# Substitutions in a minibinder against an IPT/TIG domain-containing protein

The target was an IPT/TIG domain-containing protein from unclassified Acidobacteriota, represented by a sequence that may be a single domain: MITLQNKPQIQVSTSRVKSGDLVFVMGTGFTPDRTAMSHLRRPDGSEYNPLRLRTNGRGEFSHKIDTTMLDTGAFEVWVEDEASKVLSNRTQFTVE

The starting design was a 67-residue minibinder: GSLRIDVKRLSILGYLVEGDRLRVLVESRSGKSRIVTLDQKVDADDPRAVRDVLAQRFAEILDALEQ

Modelled complex:
């Protein structure tokens, strides 16, 4: 018998923002009621400290990022379902 | 820990790590202050990690000041 696997996926509300505007990172397909670890890569290639996010009972989350304290340039975000160790897709947004 | 970050209309004046939480002292431009608690484990002796958390969770800090 083949069991279905979690398929963690994320999307961002917009791929381009002015500094000080908001980006939402939205996740689906995660293990419900558990930790999802959010990773964010800077324009210079280094990574921020991972964030602990919490999924709801449907395996979903929405994380609001105010870009005021972020560098300008292209960022990459991906999220690990901590329970399954499966990584989501990667997506990008640019802060101008 | 002691730090000062002035961003837009607020200042982050300090922080304290308590278990799995980061407590942040914030003051608005109008002088209103609050302690904002973030559900985030971070090494108290790593100020770069603290700044990284603050940068990524700045929206929570702003929301707390706006009530």
């Amino acid at each position: 018998m083949i069991t279905l696997q979690n398929k963690p996926q994320i999307q961002v509300s917009t791929s381009r923002v002015k500094s000080g505007d908001l980006v939402f990172v939205m996740g689906t397909g995660f293990t419900p009621d558990r930790t999802a670890m959010s990773h964010l890569r800077r324009p210079d290639g280094s990574e921020y400290n991972p964030l602990r996010l919490r999924t709801n009972g449907r395996g979903e989350f929405s994380h609001k990022i105010d870009t005021t304290m972020l560098d300008t340039g292209a960022f990459e975000v991906w999220v690990e379902d901590e329970a399954s160790k499966v990584l989501s897709n990667r997506t990008q947004f640019t802060v101008e | 820990g002691s730090l000062r970050i002035d961003v837009k209309r607020l200042s982050i004046l300090g922080y304290l790590v308590e278990g799995d939480r980061l407590r942040v002292l914030v003051e608005s431009r109008s002088g209103k202050s609050r302690i904002v608690t973030l559900d985030q484990k971070v090494d108290a002796d790593d100020p770069r990690a603290v700044r990284d958390v603050l940068a990524q969770r700045f929206a929570e800090i702003l929301d707390a000041l706006e009530q």

The site on the target combined hydrophobic side chains (L40, Y48, L51 and M69), charged ones (R42, R52, K64 and D66) and accessible backbone from N49 to R52. The binder met it mainly with its helix, supported by strand and loop residues. All structures and binding outcomes described here were computed, not measured. Each mutant was made from the working design, the best one up to that point, and compared with it.

## V7->S

The V7->S mutant performed about as well as the starting design in silico. In the binder's first strand, valine had rested against target T68 and M69, whereas serine made no lasting contact. Neighbouring K8 also lost its contacts with target G20 and T68, while binder V53 gained one with target L51. The contacts did not explain why these losses cost so little. Valine was kept.

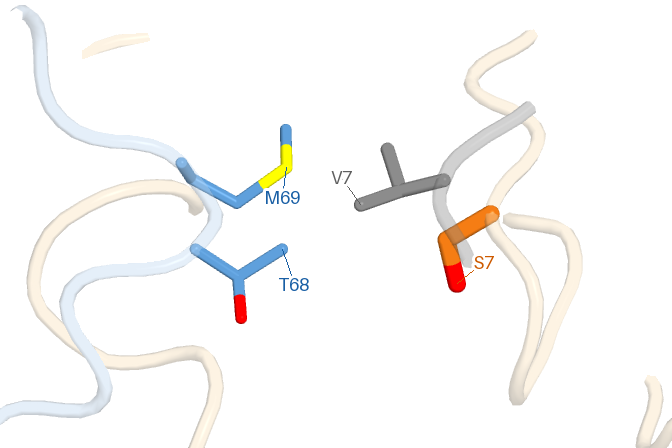
V7->S beside target T68 and M69, with the old side chain gray, the new one orange and target residues blue. In every panel, a dashed line is a polar contact in that particular model; a bond that most other predictions lack is treated as absent in the text.

## A59->Y

A59->Y underperformed by a wide margin in silico and was discarded. The helix alanine had sat against target K64, and with tyrosine the binder could not be placed reliably. The ring was probably too large for a space that suited a methyl group.

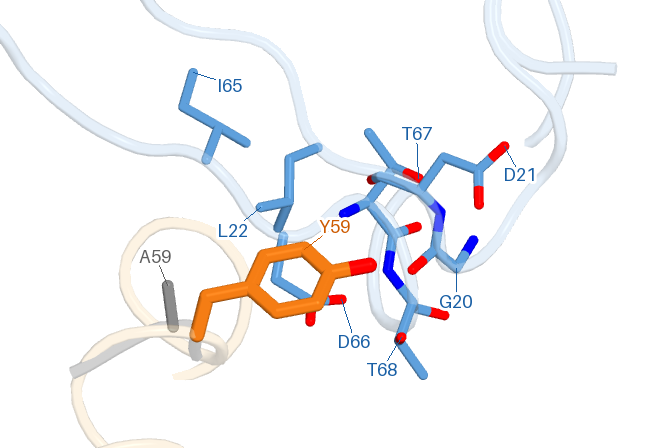
A59->Y laid onto the earlier design's pose, near target G20 to L22 and I65 to T68.

## I5->A

The I5->A mutant also greatly underperformed the working design. Isoleucine in the first strand had contacted target M69, and shortening it left no dependable model of the complex. Its bulk may have been needed to cover the methionine or to support the binder's fold.

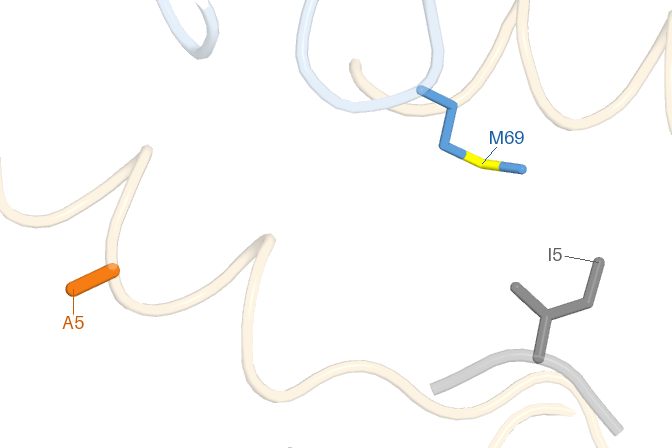
I5->A laid onto the earlier design's pose, beside target M69.

## L13->V

L13->V made no appreciable difference in silico and was not adopted. Neither side chain at this second-strand position engaged the target consistently, although binder K8 lost its hydrogen bond to the backbone of target G20.

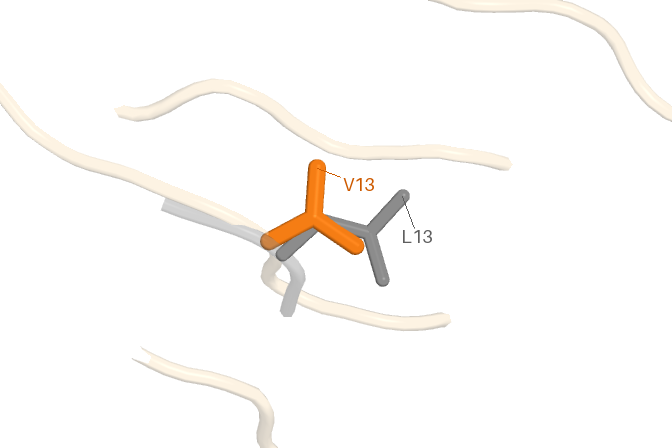
L13->V, with no target residue close enough to be drawn.

## K8->E

With K8->E, the binder underperformed severely in silico. The loop lysine had hydrogen-bonded to target T68 and the G20 backbone, but the mutant's binding mode was uncertain. Glutamate's side chain cannot donate such bonds, and nearby target D66 may have repelled it.

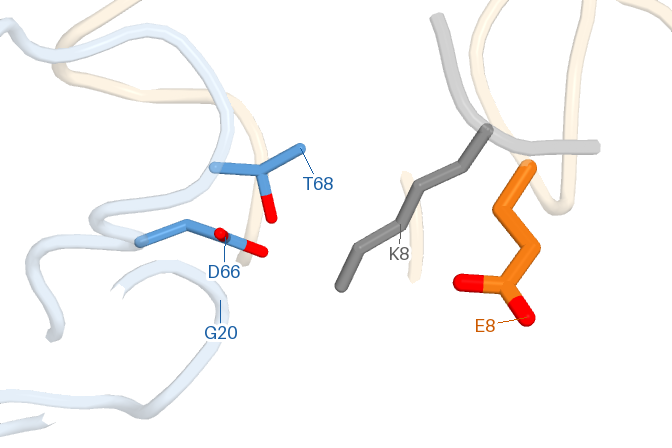
K8->E near target G20, D66 and T68.

## V53->F

V53->F underperformed the working design in silico. Valine on the helix had lain against target N49, and no convincing arrangement emerged with phenylalanine. A larger side chain plausibly crowded this stretch of the target.

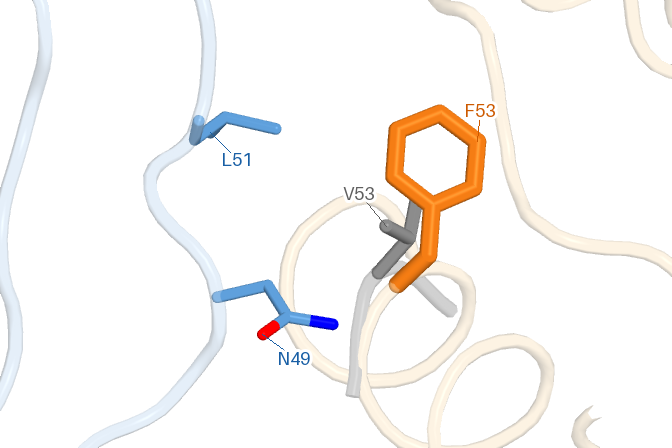
V53->F beside target N49 and L51.

## F58->L

F58->L far outperformed the starting design in silico and became the working design. Phenylalanine on the helix had contacted target D66, T68 and M69, and leucine retained D66 and M69. Binder K8 gave up its hydrogen bond to target T68 and came against D66. The smaller hydrophobic residue may have fitted better while letting the lysine approach the aspartate.

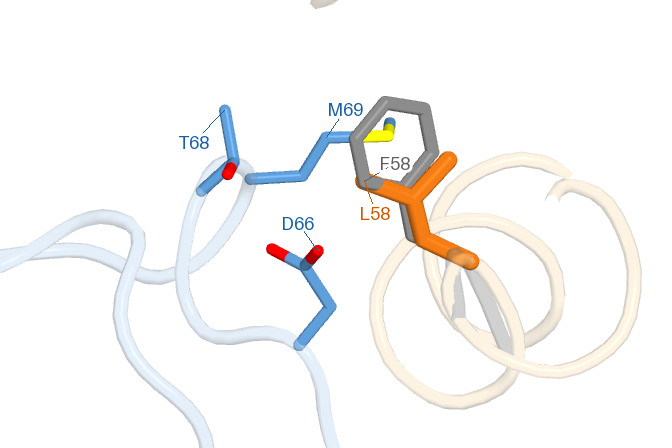
F58->L among target D66, T68 and M69.

## K8->R

The K8->R mutant underperformed the new working design in silico. Arginine preserved lysine's salt bridge to target D66 and hydrogen bond to the G20 backbone, and added a hydrogen bond to T68. However, it lost the close packing against D66 and T68, and binder D52 lost its packing against target N49. Shape therefore seemed to matter as well as charge.

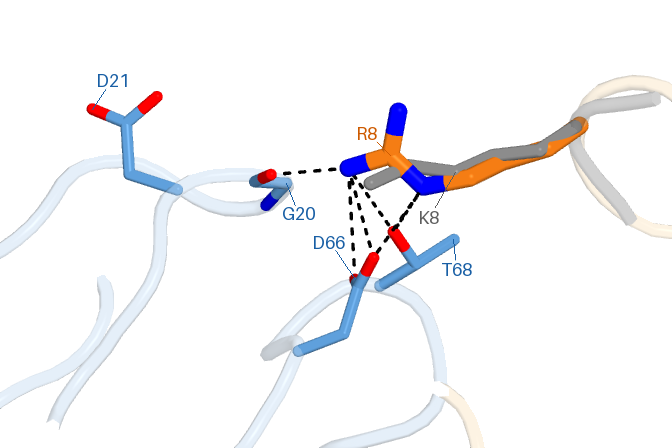
K8->R near target G20, D21, D66 and T68.

## D20->Q

D20->Q left computed performance essentially unchanged, and aspartate was retained. This loop residue had formed a salt bridge with target R52, which glutamine only grazed, while binder K8 regained its hydrogen bond to target T68. The bridge may have been dispensable because binder D39 also paired with that arginine.

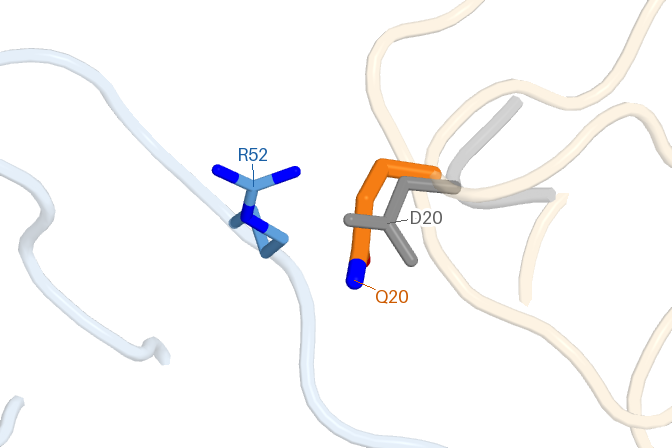
D20->Q beside target R52.

## R57->E

The charge reversal R57->E underperformed heavily in silico. The helix arginine had lain against target L51 and hydrogen-bonded to the R52 backbone, whereas the mutant had no well-defined placement. Glutamate probably lacked both the reach and the hydrogen-bond donors for this role.

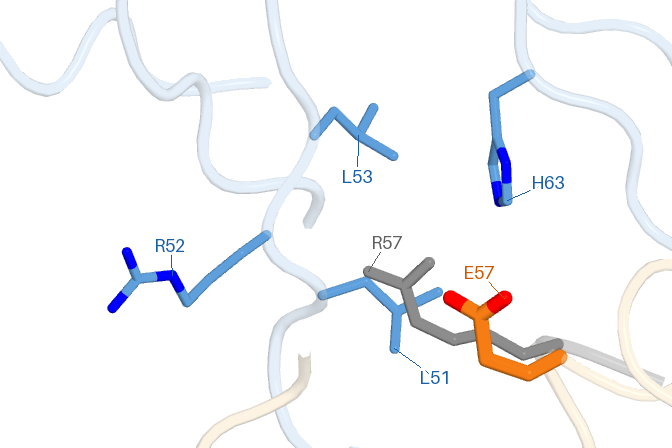
R57->E near target L51, R52, L53 and H63.

## A59->D

A59->D greatly underperformed the working design in silico. Alanine had been in contact with target K64 and D66, and aspartate left the complex unresolved. Repulsion from D66 may have contributed, and together with the tyrosine result this suggested a tight space suited to a small, neutral residue.

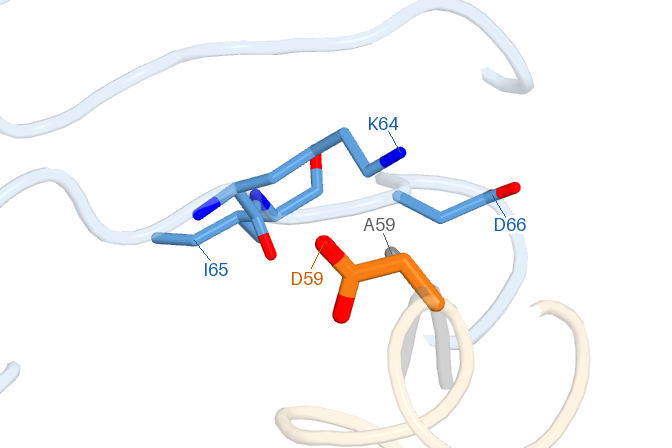
A59->D laid onto the earlier design's pose, beside target K64, I65 and D66.

## D52->N

The D52->N mutant underperformed by a large margin in silico. The helix aspartate had formed a salt bridge with target R42, contacted Y48 and N49, and hydrogen-bonded to the N49 backbone. Asparagine is similar in size yet gave no trustworthy complex, which pointed to the negative charge as the important feature.

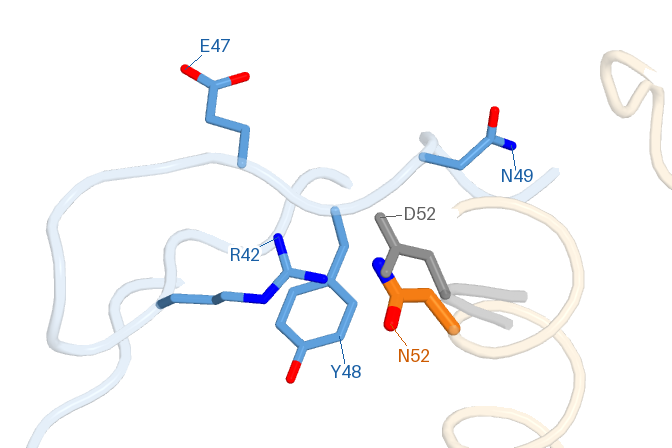
D52->N laid onto the earlier design's pose, near target R42, E47, Y48 and N49.

## R48->P

R48->P roughly matched the working design in silico and was not carried forward. This arginine, early in the helix, had stood near the like charge of target R42, while proline made no persistent contact. Any repulsion removed was apparently minor.

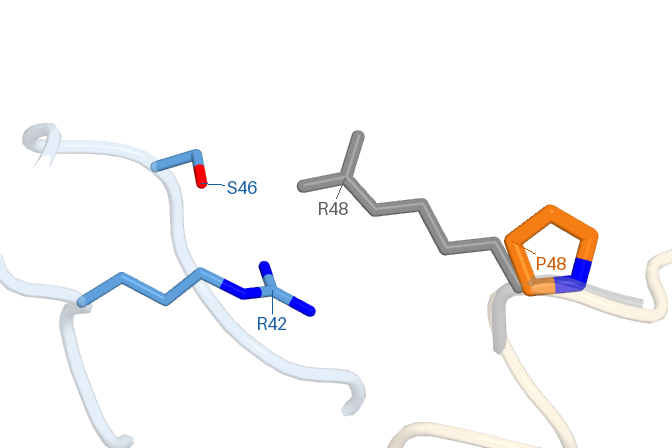
R48->P near target R42 and S46.

## R51->A

Performance in silico was likewise level after R51->A, so arginine stayed. Alanine gave up this helix position's contact with target M69, perhaps at little cost because other binder residues also surrounded the methionine.

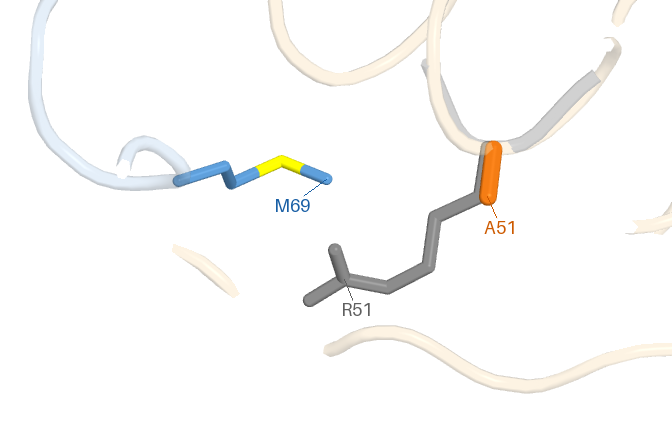
R51->A beside target M69.

## L54->E

L54->E underperformed drastically in silico. The helix leucine had made only glancing contact with target M69, yet the mutant could not be positioned with confidence. Direct contacts did not account for this; a charge here may have disturbed the binder's own hydrophobic packing.

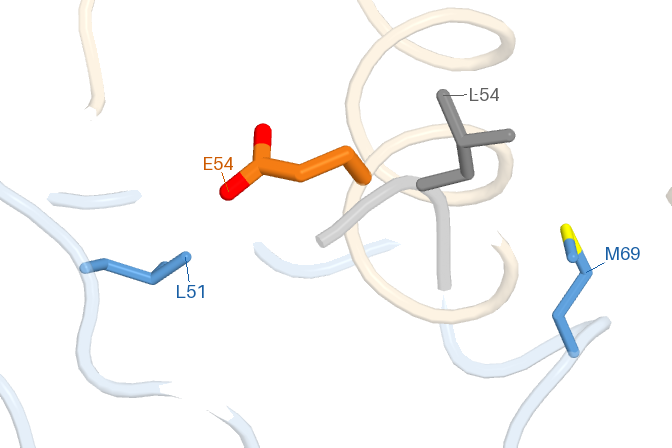
L54->E laid onto the earlier design's pose, near target L51 and M69.

## Q56->F

The Q56->F mutant underperformed in silico and was set aside. Glutamine on the helix had contacted target L40, Y48 and L51 and hydrogen-bonded to the N49 backbone. Phenylalanine lost that bond but kept the packing and extended it to target S38 and I65. Meanwhile, binder Q40 lost its contact with target L51 and its hydrogen bonds to the P50 and R52 backbone. The ring seemed to gain local contact at the expense of the neighbouring fit.

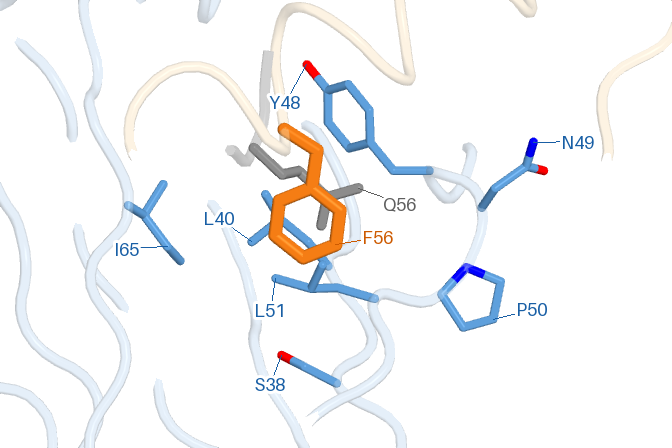
Q56->F among target S38, L40, Y48, L51 and I65.

## K41->P

K41->P outperformed the working design in silico and was carried forward alongside F58->L. The loop lysine had only brushed target N49 and R52, whereas proline settled against R52. Proline may also have helped by stiffening the loop beside binder Q40 and removing a positive charge near the target arginine.

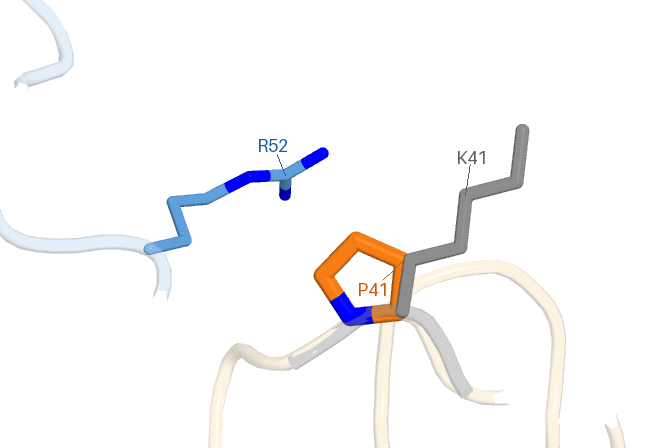
K41->P beside target R52.

## K8->D

K8->D underperformed the updated working design by a wide margin in silico. Lysine had formed a salt bridge with target D66 and hydrogen bonds to T68 and the G20 backbone, while aspartate held no stable contact. As with glutamate, a negative charge appeared poorly suited to the surroundings of D66.

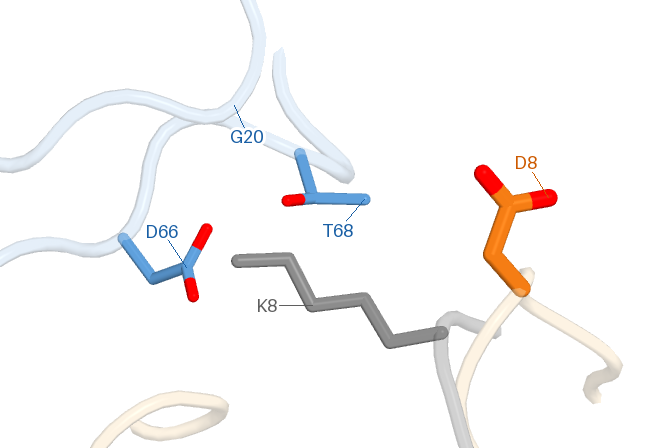
K8->D near target G20, D66 and T68.

## Q56->L

With Q56->L, the binder outperformed the working design in silico, and the substitution was kept. Leucine maintained contact with target L40, Y48 and L51. The hydrogen bond to the target N49 backbone disappeared, but leucine's own backbone bonded to target H63, and binder L58 lost a contact with target T68. Set against phenylalanine, this suggested that the hydrophobic patch preferred a nonpolar side chain of moderate size.

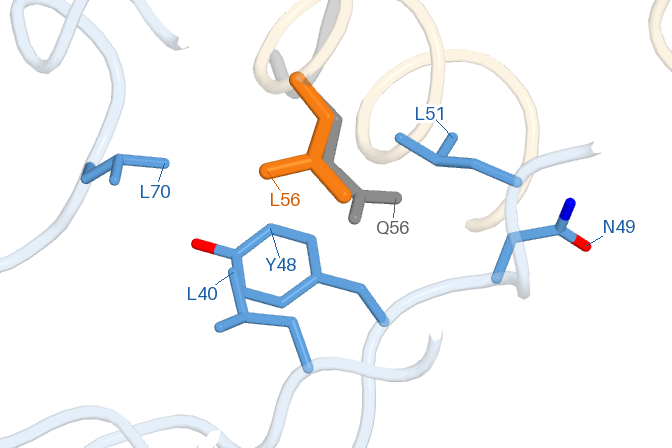
Q56->L among target L40, Y48, N49, L51 and L70.

## The final design: F58->L + K41->P + Q56->L

The best design combined F58->L + K41->P + Q56->L. It far outperformed the starting design in silico, and its interface was predicted with confidence.

Its sequence was: GSLRIDVKRLSILGYLVEGDRLRVLVESRSGKSRIVTLDQPVDADDPRAVRDVLALRLAEILDALEQ

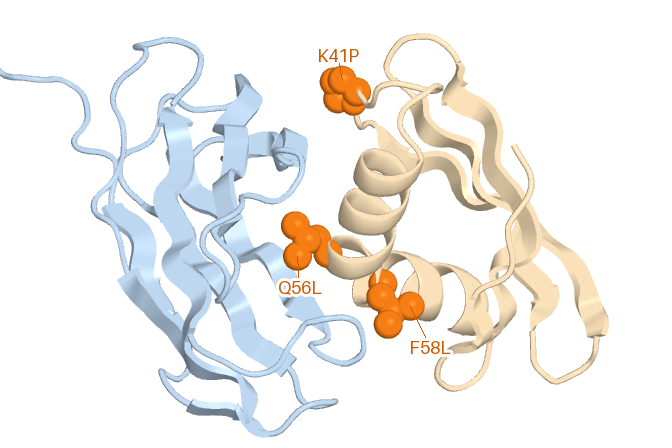
The whole final complex, with the target pale blue, the binder pale orange and the side chains changed by F58->L + K41->P + Q56->L as orange spheres.

## What the predictions favored

The predictions favored medium-sized aliphatic residues on the binder's helix, with L56 against target L40, Y48 and L51, and L58 against target D66 and M69. Leucine outperformed phenylalanine at both positions. Binder I5 and L54 appeared to need their hydrophobic side chains, while V53 and A59 were best left compact. Proline was preferred to lysine at binder position 41, beside target R52.

Among polar residues, the predictions favored binder K8 at target D66 and G20, binder D52 at target R42 and N49, and binder R57 along target L51 and the R52 backbone. Binder positions 7, 13, 20, 48 and 51 each tolerated the one substitution tried. The changes to avoid in the binder, on this computed evidence, were aromatic rings at 53, 56, 58 and 59, acidic residues at 8, 54, 57 and 59, arginine at 8, truncation of I5 and loss of the charge on D52.